Reading an antibody interface on RNA-binding protein JIR001_01680

A glutamate in a loop marks this site on the bacterial RNA-binding protein JIR001_01680. Around it lie hydrophobic side chains, exposed backbone and an arginine on a neighboring helix.

Target: MLYEKVKQATNMVIGTKQTKKAIEQGKAQEVIVAKDADDKVTAPIISMCRDRGIAVVHVDSMRELGKACGIEVGAAAVAILK

Starting antibody Fv: VH: QVQLQESGPGLVKPSETLSLTCTVSGFSASSSSIHWVRQAPGKGLEWLGVIYKNGYLNYNTPFTSRLTISVDTSKNQFSLKLSSVTAADTAVYYCARTLDWVFDHWGQGTLVTVSS VL: EIVLTQSPDFQSVTPKEKVTITCRASQSIQDLLHWYQQKPDQSPKLLIKHANQLQSGIPSRFSGSGSGTDFTLTINSLEAEDAATYYCQQMYMGPVTFGQGTKLEIK

Structure prediction before any mutation:
């Protein structure tokens, strides 16, 4: 299931700002981005991951990603930490 | 019945730490996310941050260096601390519960005045 | 950050008239838009959830519509007690944001 990694993760950050920081600091193992999020929000994150060889998983929905993270707000991006 | 009640000192001196408690009843603190929102006199609503029911925290960007939100589930209490306050932090402070992705209950609010 | 822009900022209205308040989101937020009423010296009160669902205990003269970026709160026959400030709020993406508010006064 696309959201299973997020539901089972014990070490992650949620949101675009926190995800960018984790990528910059070399702490991100894998990044999940929502396809229905604004490209202005997700494109920089995807580019940063590509430049650093970090795996990016695309999921369909911000609402479902937020739900899988255990929050009651949508999430455009999540980083699973090393 | 669901209730949230903010409490704390009404007056705080500049540069000190504002400390508030949100006491909840009618539901368990471990089962809900609590958001903090403030409103300066005559102004709109400003979201400060949240502690989600899974324990994850998210702070609004201007407050990330000064804000601490926590929960004591055994006391059904949430706490907010805002350090290094100025007159700009004078506001009514609210806690609000999330149910089904909406703030269905708000506390009554508590006014905090920052003044020398 | 998702910006919510309400219109109008202020409206002076006569009882029994229909009032329409709009909220425009800077990007699609699907149906995760809520409306709150705040009377002077009171906390906000939930009116409409998920764009168009009336909260229990709220009079049926209130209704909401819209999805995506354009949302409307309607009061079909204004009562004097409806004088208040109205806020829209999105829950689609953090940070949580509110519209700037629309103040309704009675003529």
């Amino acid at each position: 299931m696309l959201y299973e990694k997020v539901k089972q993760a014990t070490n992650m950050v949620i949101g675009t700002k926190q995800t960018k920081k984790a990528i910059e600091q070399g702490k991100a193992q894998e990044v999940i981005v929502a396809k229905d999020a604004d490209d202005k929000v997700t494109a920089p994150i995807i580019s940063m991951c590509r430049d650093r060889g970090i795996a990016v998983v695309h999921v369909d929905s911000m609402r479902e990603l937020g739900k899988a993270c255990g929050i009651e707000v949508g999430a455009a991006a999540v980083a699973i930490l090393k | 019945q669901v209730q949230l009640q903010e409490s704390g000192p009404g007056l705080v001196k500049p540069s000190e730490t504002l400390s508030l408690t949100c006491t909840v009843s009618g539901f368990s603190a471990s089962s809900s996310s609590i958001h903090w929102v403030r409103q300066a006199p005559g102004k709109g609503l400003e979201w400060l941050g949240v502690i989600y029911k899974n324990g994850y925290l998210n702070y609004n960007t201007p407050f990330t260096s000064r804000l601490t939100i926590s929960v004591d589930t055994s006391k059904n209490q949430f706490s907010l601390k805002l350090s290094s306050v100025t007159a700009a932090d004078t506001a009514v402070y609210y806690c609000a519960r999330t149910l089904d992705w909406v703030f269905d209950h708000w506390g009554q609010g508590t006014l905090v005045t920052v003044s020398s | 950050e998702i910006v919510l822009t309400q219109s109008p900022d202020f409206q002076s209205v006569t009882p029994k008239e229909k009032v329409t308040i709009t909220c425009r989101a800077s990007q699609s937020i699907q149906d995760l838009l809520h409306w709150y009423q705040q009377k002077p010296d009171q906390s906000p009160k939930l009116l409409i959830k998920h764009a168009n669902q009336l909260q229990s205990g709220i009079p049926s003269r209130f209704s909401g519509s819209g999805s995506g970026t354009d949302f409307t709160l309607t009061i079909n026959s204004l009562e004097a007690e409806d004088a208040a400030t109205y806020y829209c709020q999105q829950m689609y993406m953090g940070p949580v944001t509110f519209g700037q508010g629309t103040k309704l006064e009675i003529k």

Antibody residues are labelled heavy or light and numbered sequentially along each chain; unlabelled residues, such as that glutamate, Glu72, are the target's. All structures and outcomes here come from computed predictions, not measurements.

Step 1 is light Tyr92Gln in CDR-L3, where tyrosine rests on Met62 and shares a backbone hydrogen bond with Gly74. The substitution is predicted to be strongly beneficial and becomes the running best. Glutamine keeps both contacts, and light Met91 also pairs with the Gly74 backbone. A slimmer side chain may let the loops settle together.

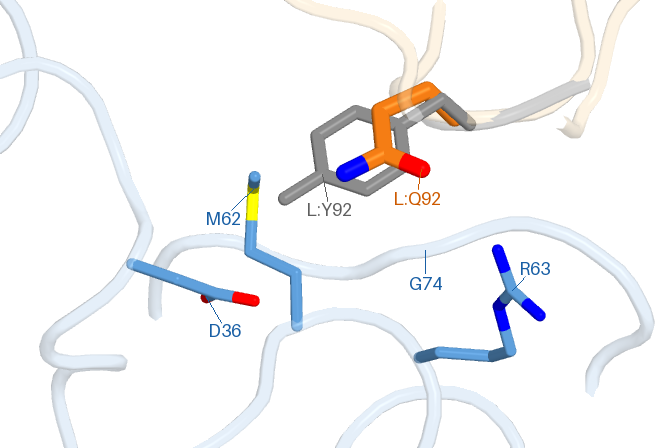
Light Tyr92Gln, old side chain gray and new orange, with target Asp36, Met62, Arg63 and Gly74 in blue. These views use one predicted model apiece and draw its polar contacts as dashes; the text follows the consensus of the predictions, so the two can differ.

Step 2, heavy Tyr56Ala, replaces a CDR-H2 tyrosine that lies against Ile14 and hydrogen-bonds to its backbone. The predicted effect is deleterious. Alanine makes no lasting contact, and bonds gained elsewhere with Glu72 apparently cannot compensate.

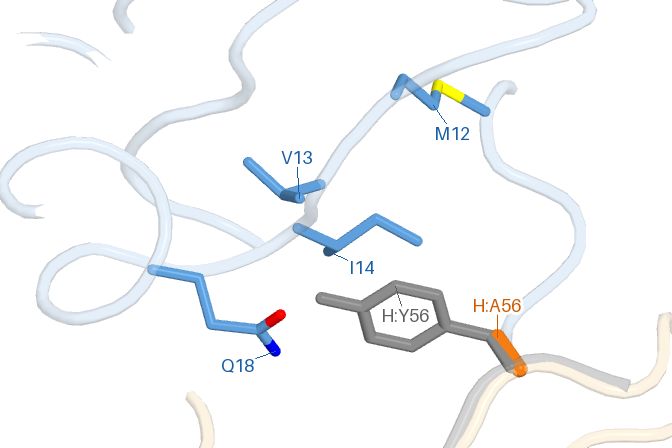
Heavy Tyr56Ala with target Met12, Val13, Ile14 and Gln18.

Step 3, heavy Leu99Ile, alters a CDR-H3 residue that only grazes Glu72. It is predicted to be neutral, so leucine stays. Isoleucine is equally peripheral, which probably explains the indifference.

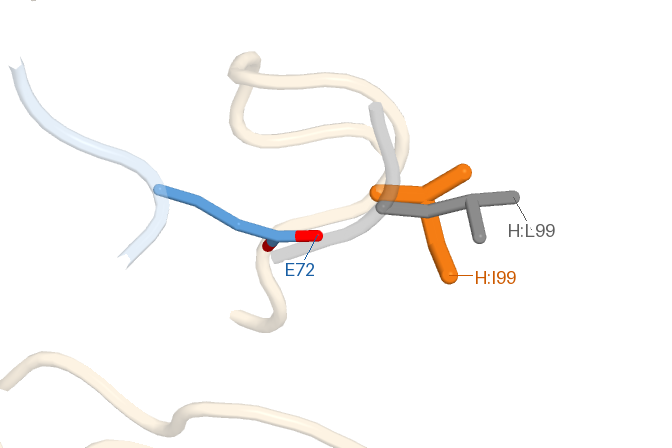
Heavy Leu99Ile with target Glu72.

Step 4 is light Met93Gln, at a methionine now brushing Met62, Val73, Gly74 and Ala76. It is predicted to be deleterious. Glutamine actually sits more firmly against Met62 and Ala76, so the cost may lie in placing a polar amide on a nonpolar surface.

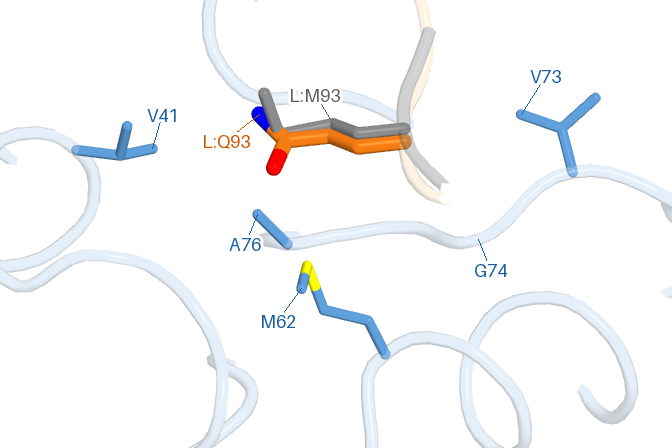
Light Met93Gln with target Val41, Met62, Val73, Gly74 and Ala76.

Step 5, heavy Tyr52His, changes a CDR-H2 ring lying against Ile71 and Val73. Predicted to be strongly beneficial, it joins light Gln92 in the running best. Histidine keeps only Ile71, but heavy Asn58 gains a hydrogen bond to the Ile14 backbone, and heavy Lys53 recovers its starting salt bridge with Glu72. The smaller ring perhaps seats the whole loop better.

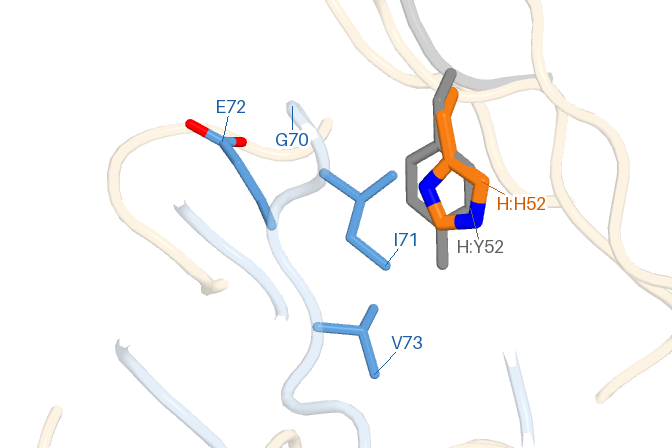
Heavy Tyr52His with target Gly70, Ile71, Glu72 and Val73.

Step 6, light Gln92Lys, replaces the glutamine touching Met62 and the Gly74 backbone. The prediction is strongly deleterious. Lysine retains both contacts, although heavy Asn58 loses its bond to Ile14. A positive charge near Arg63 is a plausible cause.

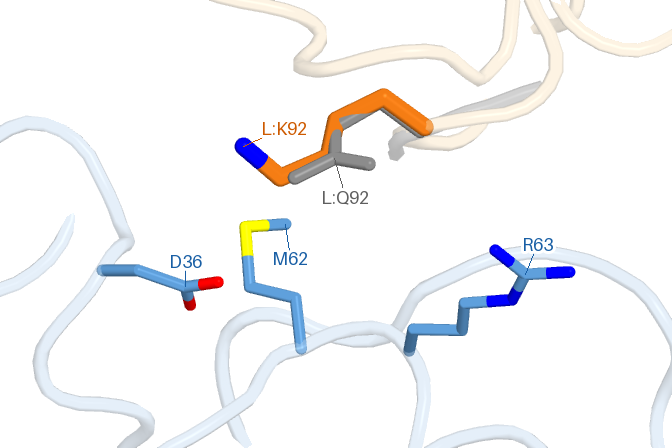
Light Gln92Lys with target Asp36, Met62 and Arg63.

Step 7 is heavy Thr98His in CDR-H3, where threonine leans on Glu72. It is predicted to be deleterious. Histidine adds a hydrogen bond to the Glu72 backbone, but heavy Asp100 comes near that like-charged glutamate, heavy Trp101 leaves Gly74 and heavy Asn58 releases Ile14. The extra bulk seems to disturb its neighbors.

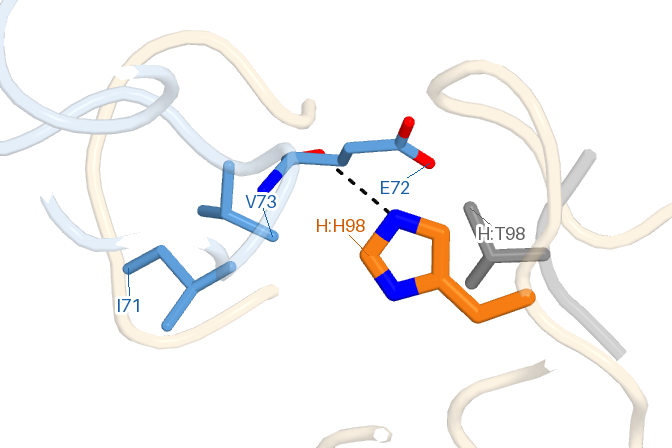
Heavy Thr98His with target Ile71, Glu72 and Val73.

Step 8 combines heavy Asp100Leu + light Gln27Asp. The original aspartate skims Glu72, and the CDR-L1 glutamine skims Asp38 and Val41. Together the substitutions are predicted to be strongly deleterious. Heavy Leu100 bonds to Glu72 through its own backbone, light Asp27 presses against Asp38, and the heavy Lys53 salt bridge disappears. Repulsion between the aspartates may contribute, but neither substitution is tested alone.

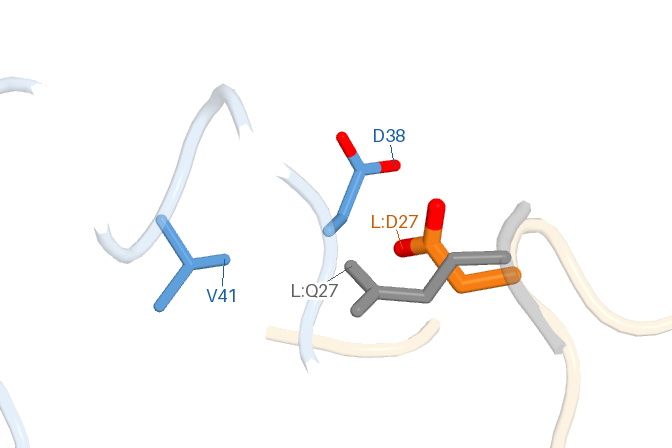
Light Gln27Asp with target Asp38 and Val41.

Step 9 tries light Met93Gln on the current running best, where methionine nestles against Val41, Met62 and Ala76. Again the predicted effect is deleterious. Glutamine holds only Met62, and heavy Lys53 loses its salt bridge. This patch appears to prefer a hydrophobic partner.

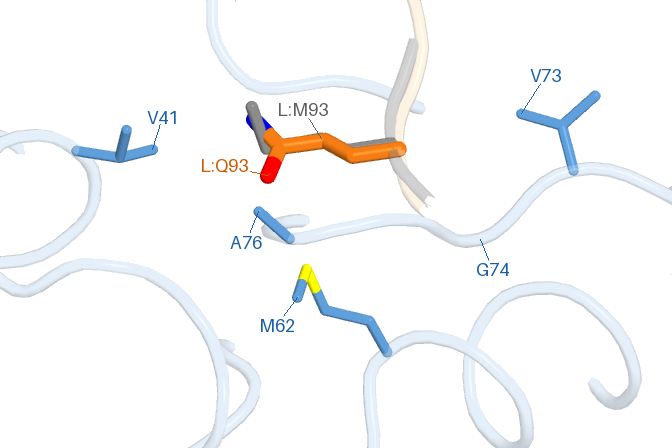
Light Met93Gln with target Val41, Met62, Val73, Gly74 and Ala76.

Step 10, light Met93Phe, offers the same patch a ring in place of methionine. It is predicted to be strongly deleterious. Phenylalanine likewise keeps only Met62, and the same salt bridge breaks. Hydrophobicity alone seems insufficient: a flexible chain can probably follow contours that a rigid ring cannot.

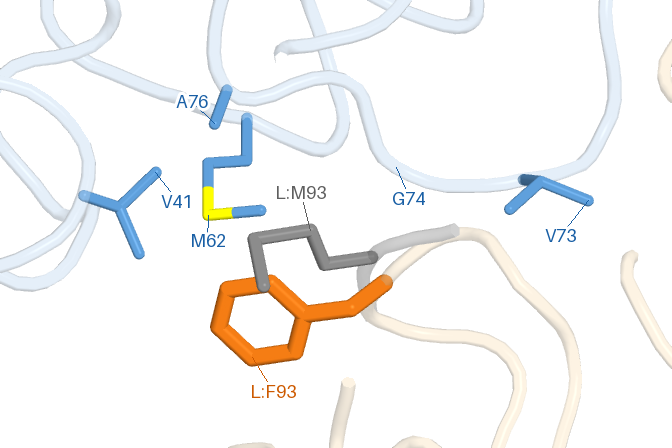
Light Met93Phe with target Val41, Met62, Val73, Gly74 and Ala76.

Step 11 is heavy His52Tyr + light Val96Leu. The histidine contacts Ile71, while the CDR-L3 valine hardly reaches Val73. For this pair the prediction is strongly deleterious. Tyrosine still meets Ile71 and leucine rests on Val73, so the contacts offer little explanation. Step 5 casts suspicion on tyrosine, though leucine's share is unknown.

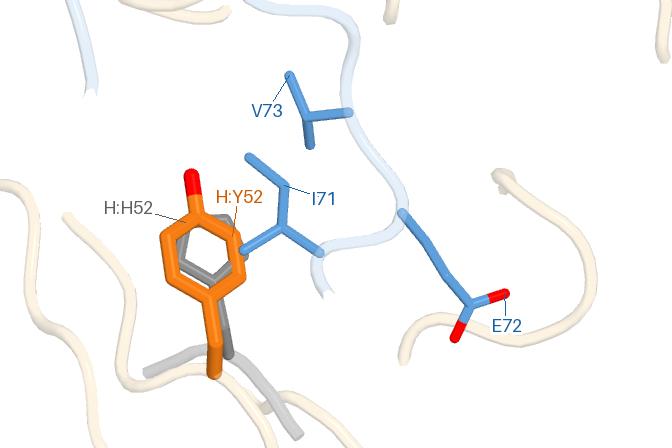
Heavy His52Tyr with target Ile71, Glu72 and Val73.

Step 12, heavy Asn54Ile, replaces a CDR-H2 asparagine hydrogen-bonded to the Cys69 backbone. It is predicted to be deleterious. Isoleucine lies against Gly70 instead, probably leaving the backbone at this helix end without a polar partner.

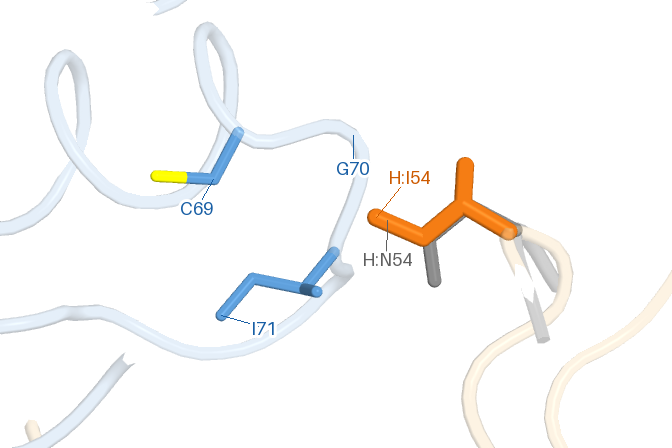
Heavy Asn54Ile with target Cys69, Gly70 and Ile71.

Step 13, heavy Thr98Ser, removes a methyl group from the threonine against Glu72. The predicted outcome is deleterious. Serine trades packing for a hydrogen bond to Glu72. Taken with step 7, this suggests that a snug fit matters more here than an added bond.

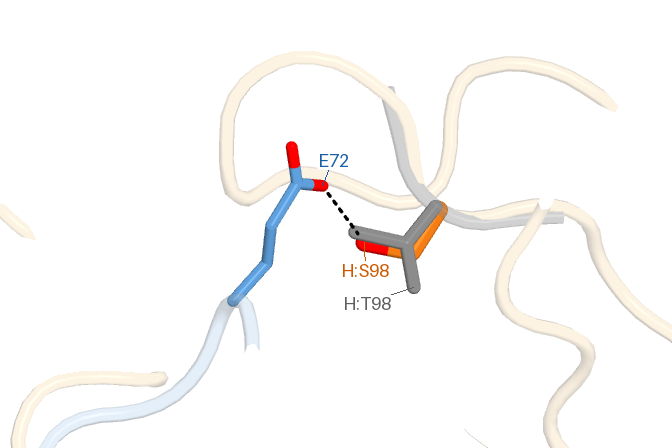
Heavy Thr98Ser with target Glu72.

Step 14 is light Gln92Asp + light Met93Asp, at residues that together cover Val41, Met62, Gly74 and Ala76. The combination is predicted to be strongly deleterious. No reliable bound arrangement emerges, so new contacts cannot be described. Adjacent carboxylates would probably be costly to bury on this largely nonpolar surface.

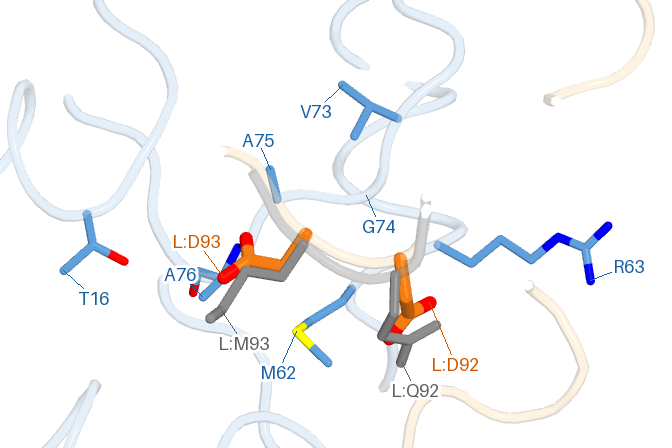
Light Gln92Asp + light Met93Asp with target residues including Met62, Arg63, Gly74 and Ala76.

Step 15 pairs heavy Tyr56Trp + light Gly94Gln. The tyrosine covers Val13 and Ile14 and bonds to the Ile14 backbone; the glycine lightly touches Val73 and Gly74. The predicted result is strongly deleterious. Tryptophan meets Met12 and Ile14 without that bond, while glutamine contacts Val73. Losing the hydroxyl or crowding CDR-L3 could each be responsible.

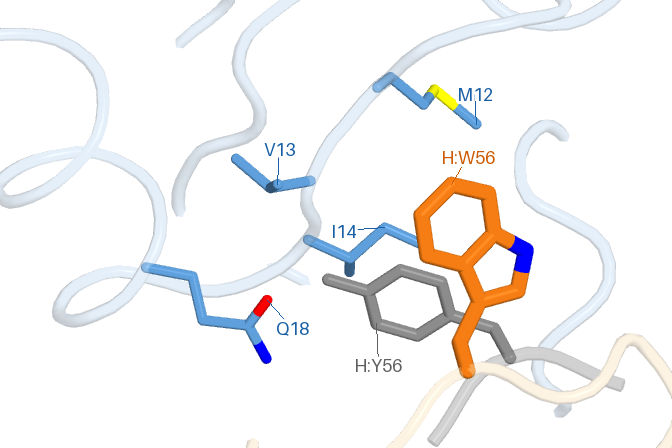
Heavy Tyr56Trp with target Met12, Val13, Ile14 and Gln18.

Step 16, light Leu32Trp, enlarges a CDR-L1 residue lying against Arg63. It is predicted to be strongly deleterious. Tryptophan still meets Arg63, but heavy Trp101 loses Gly74 and heavy Lys53 its salt bridge, suggesting that the large ring shifts the wider interface.

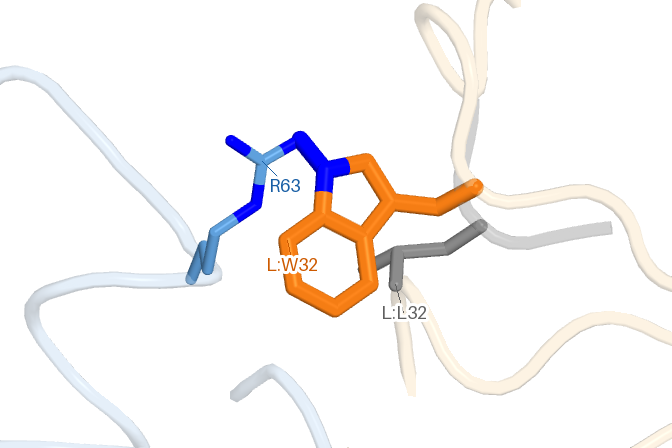
Light Leu32Trp with target Arg63.

Step 17 is light Ile29Val + light Gln30Gly in CDR-L1. The isoleucine has no persistent target contact, and the glutamine hydrogen-bonds to Asp36 and Arg63. The pair is predicted to be beneficial and is carried forward. Neither new residue holds the target, while heavy His52 gains contact with Val73. The local contacts do not explain the improvement, and neither substitution can be credited alone.

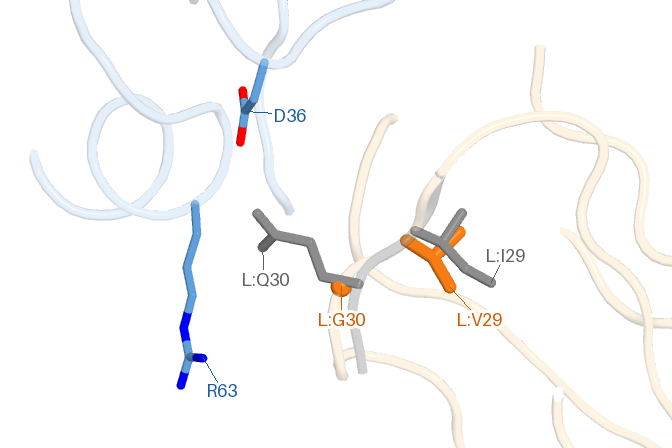
Light Ile29Val + light Gln30Gly with target Asp36 and Arg63.

The overall best design carries heavy Tyr52His + light Ile29Val + light Gln30Gly + light Tyr92Gln. Relative to the start, this set is predicted to be strongly beneficial, and its interface is modelled with confidence.

Final design: VH: QVQLQESGPGLVKPSETLSLTCTVSGFSASSSSIHWVRQAPGKGLEWLGVIHKNGYLNYNTPFTSRLTISVDTSKNQFSLKLSSVTAADTAVYYCARTLDWVFDHWGQGTLVTVSS VL: EIVLTQSPDFQSVTPKEKVTITCRASQSVGDLLHWYQQKPDQSPKLLIKHANQLQSGIPSRFSGSGSGTDFTLTINSLEAEDAATYYCQQMQMGPVTFGQGTKLEIK

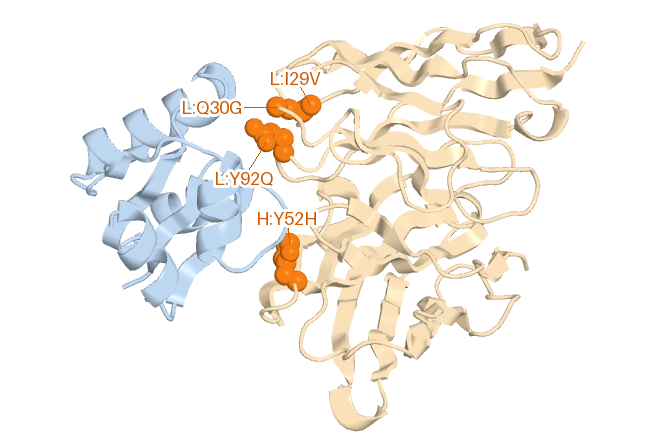
The final complex, target pale blue and binder pale orange, with side chains that differ from the start as orange spheres.

The predictions favor a binder that closely surrounds the target loop from Ile71 to Gly74. Heavy Trp101 spans that loop and the adjacent helix, positive heavy Lys53 pairs with Glu72, and heavy Thr98 fits beside it. Histidine is preferred to tyrosine at heavy 52, and uncharged glutamine to tyrosine or lysine at light 92, where the backbone bonds to Gly74.

Around this core, they favor side chains that hydrogen-bond to exposed target backbone, notably heavy Asn54 and heavy Tyr56. Light 93 calls for flexible, hydrophobic methionine, while Arg63 is met by acidic light Asp31 and modestly sized light Leu32. They disfavor bulky rings at light 32, light 93 and heavy 98, polar residues at light 93, and probably like charges near Arg63 or Asp38.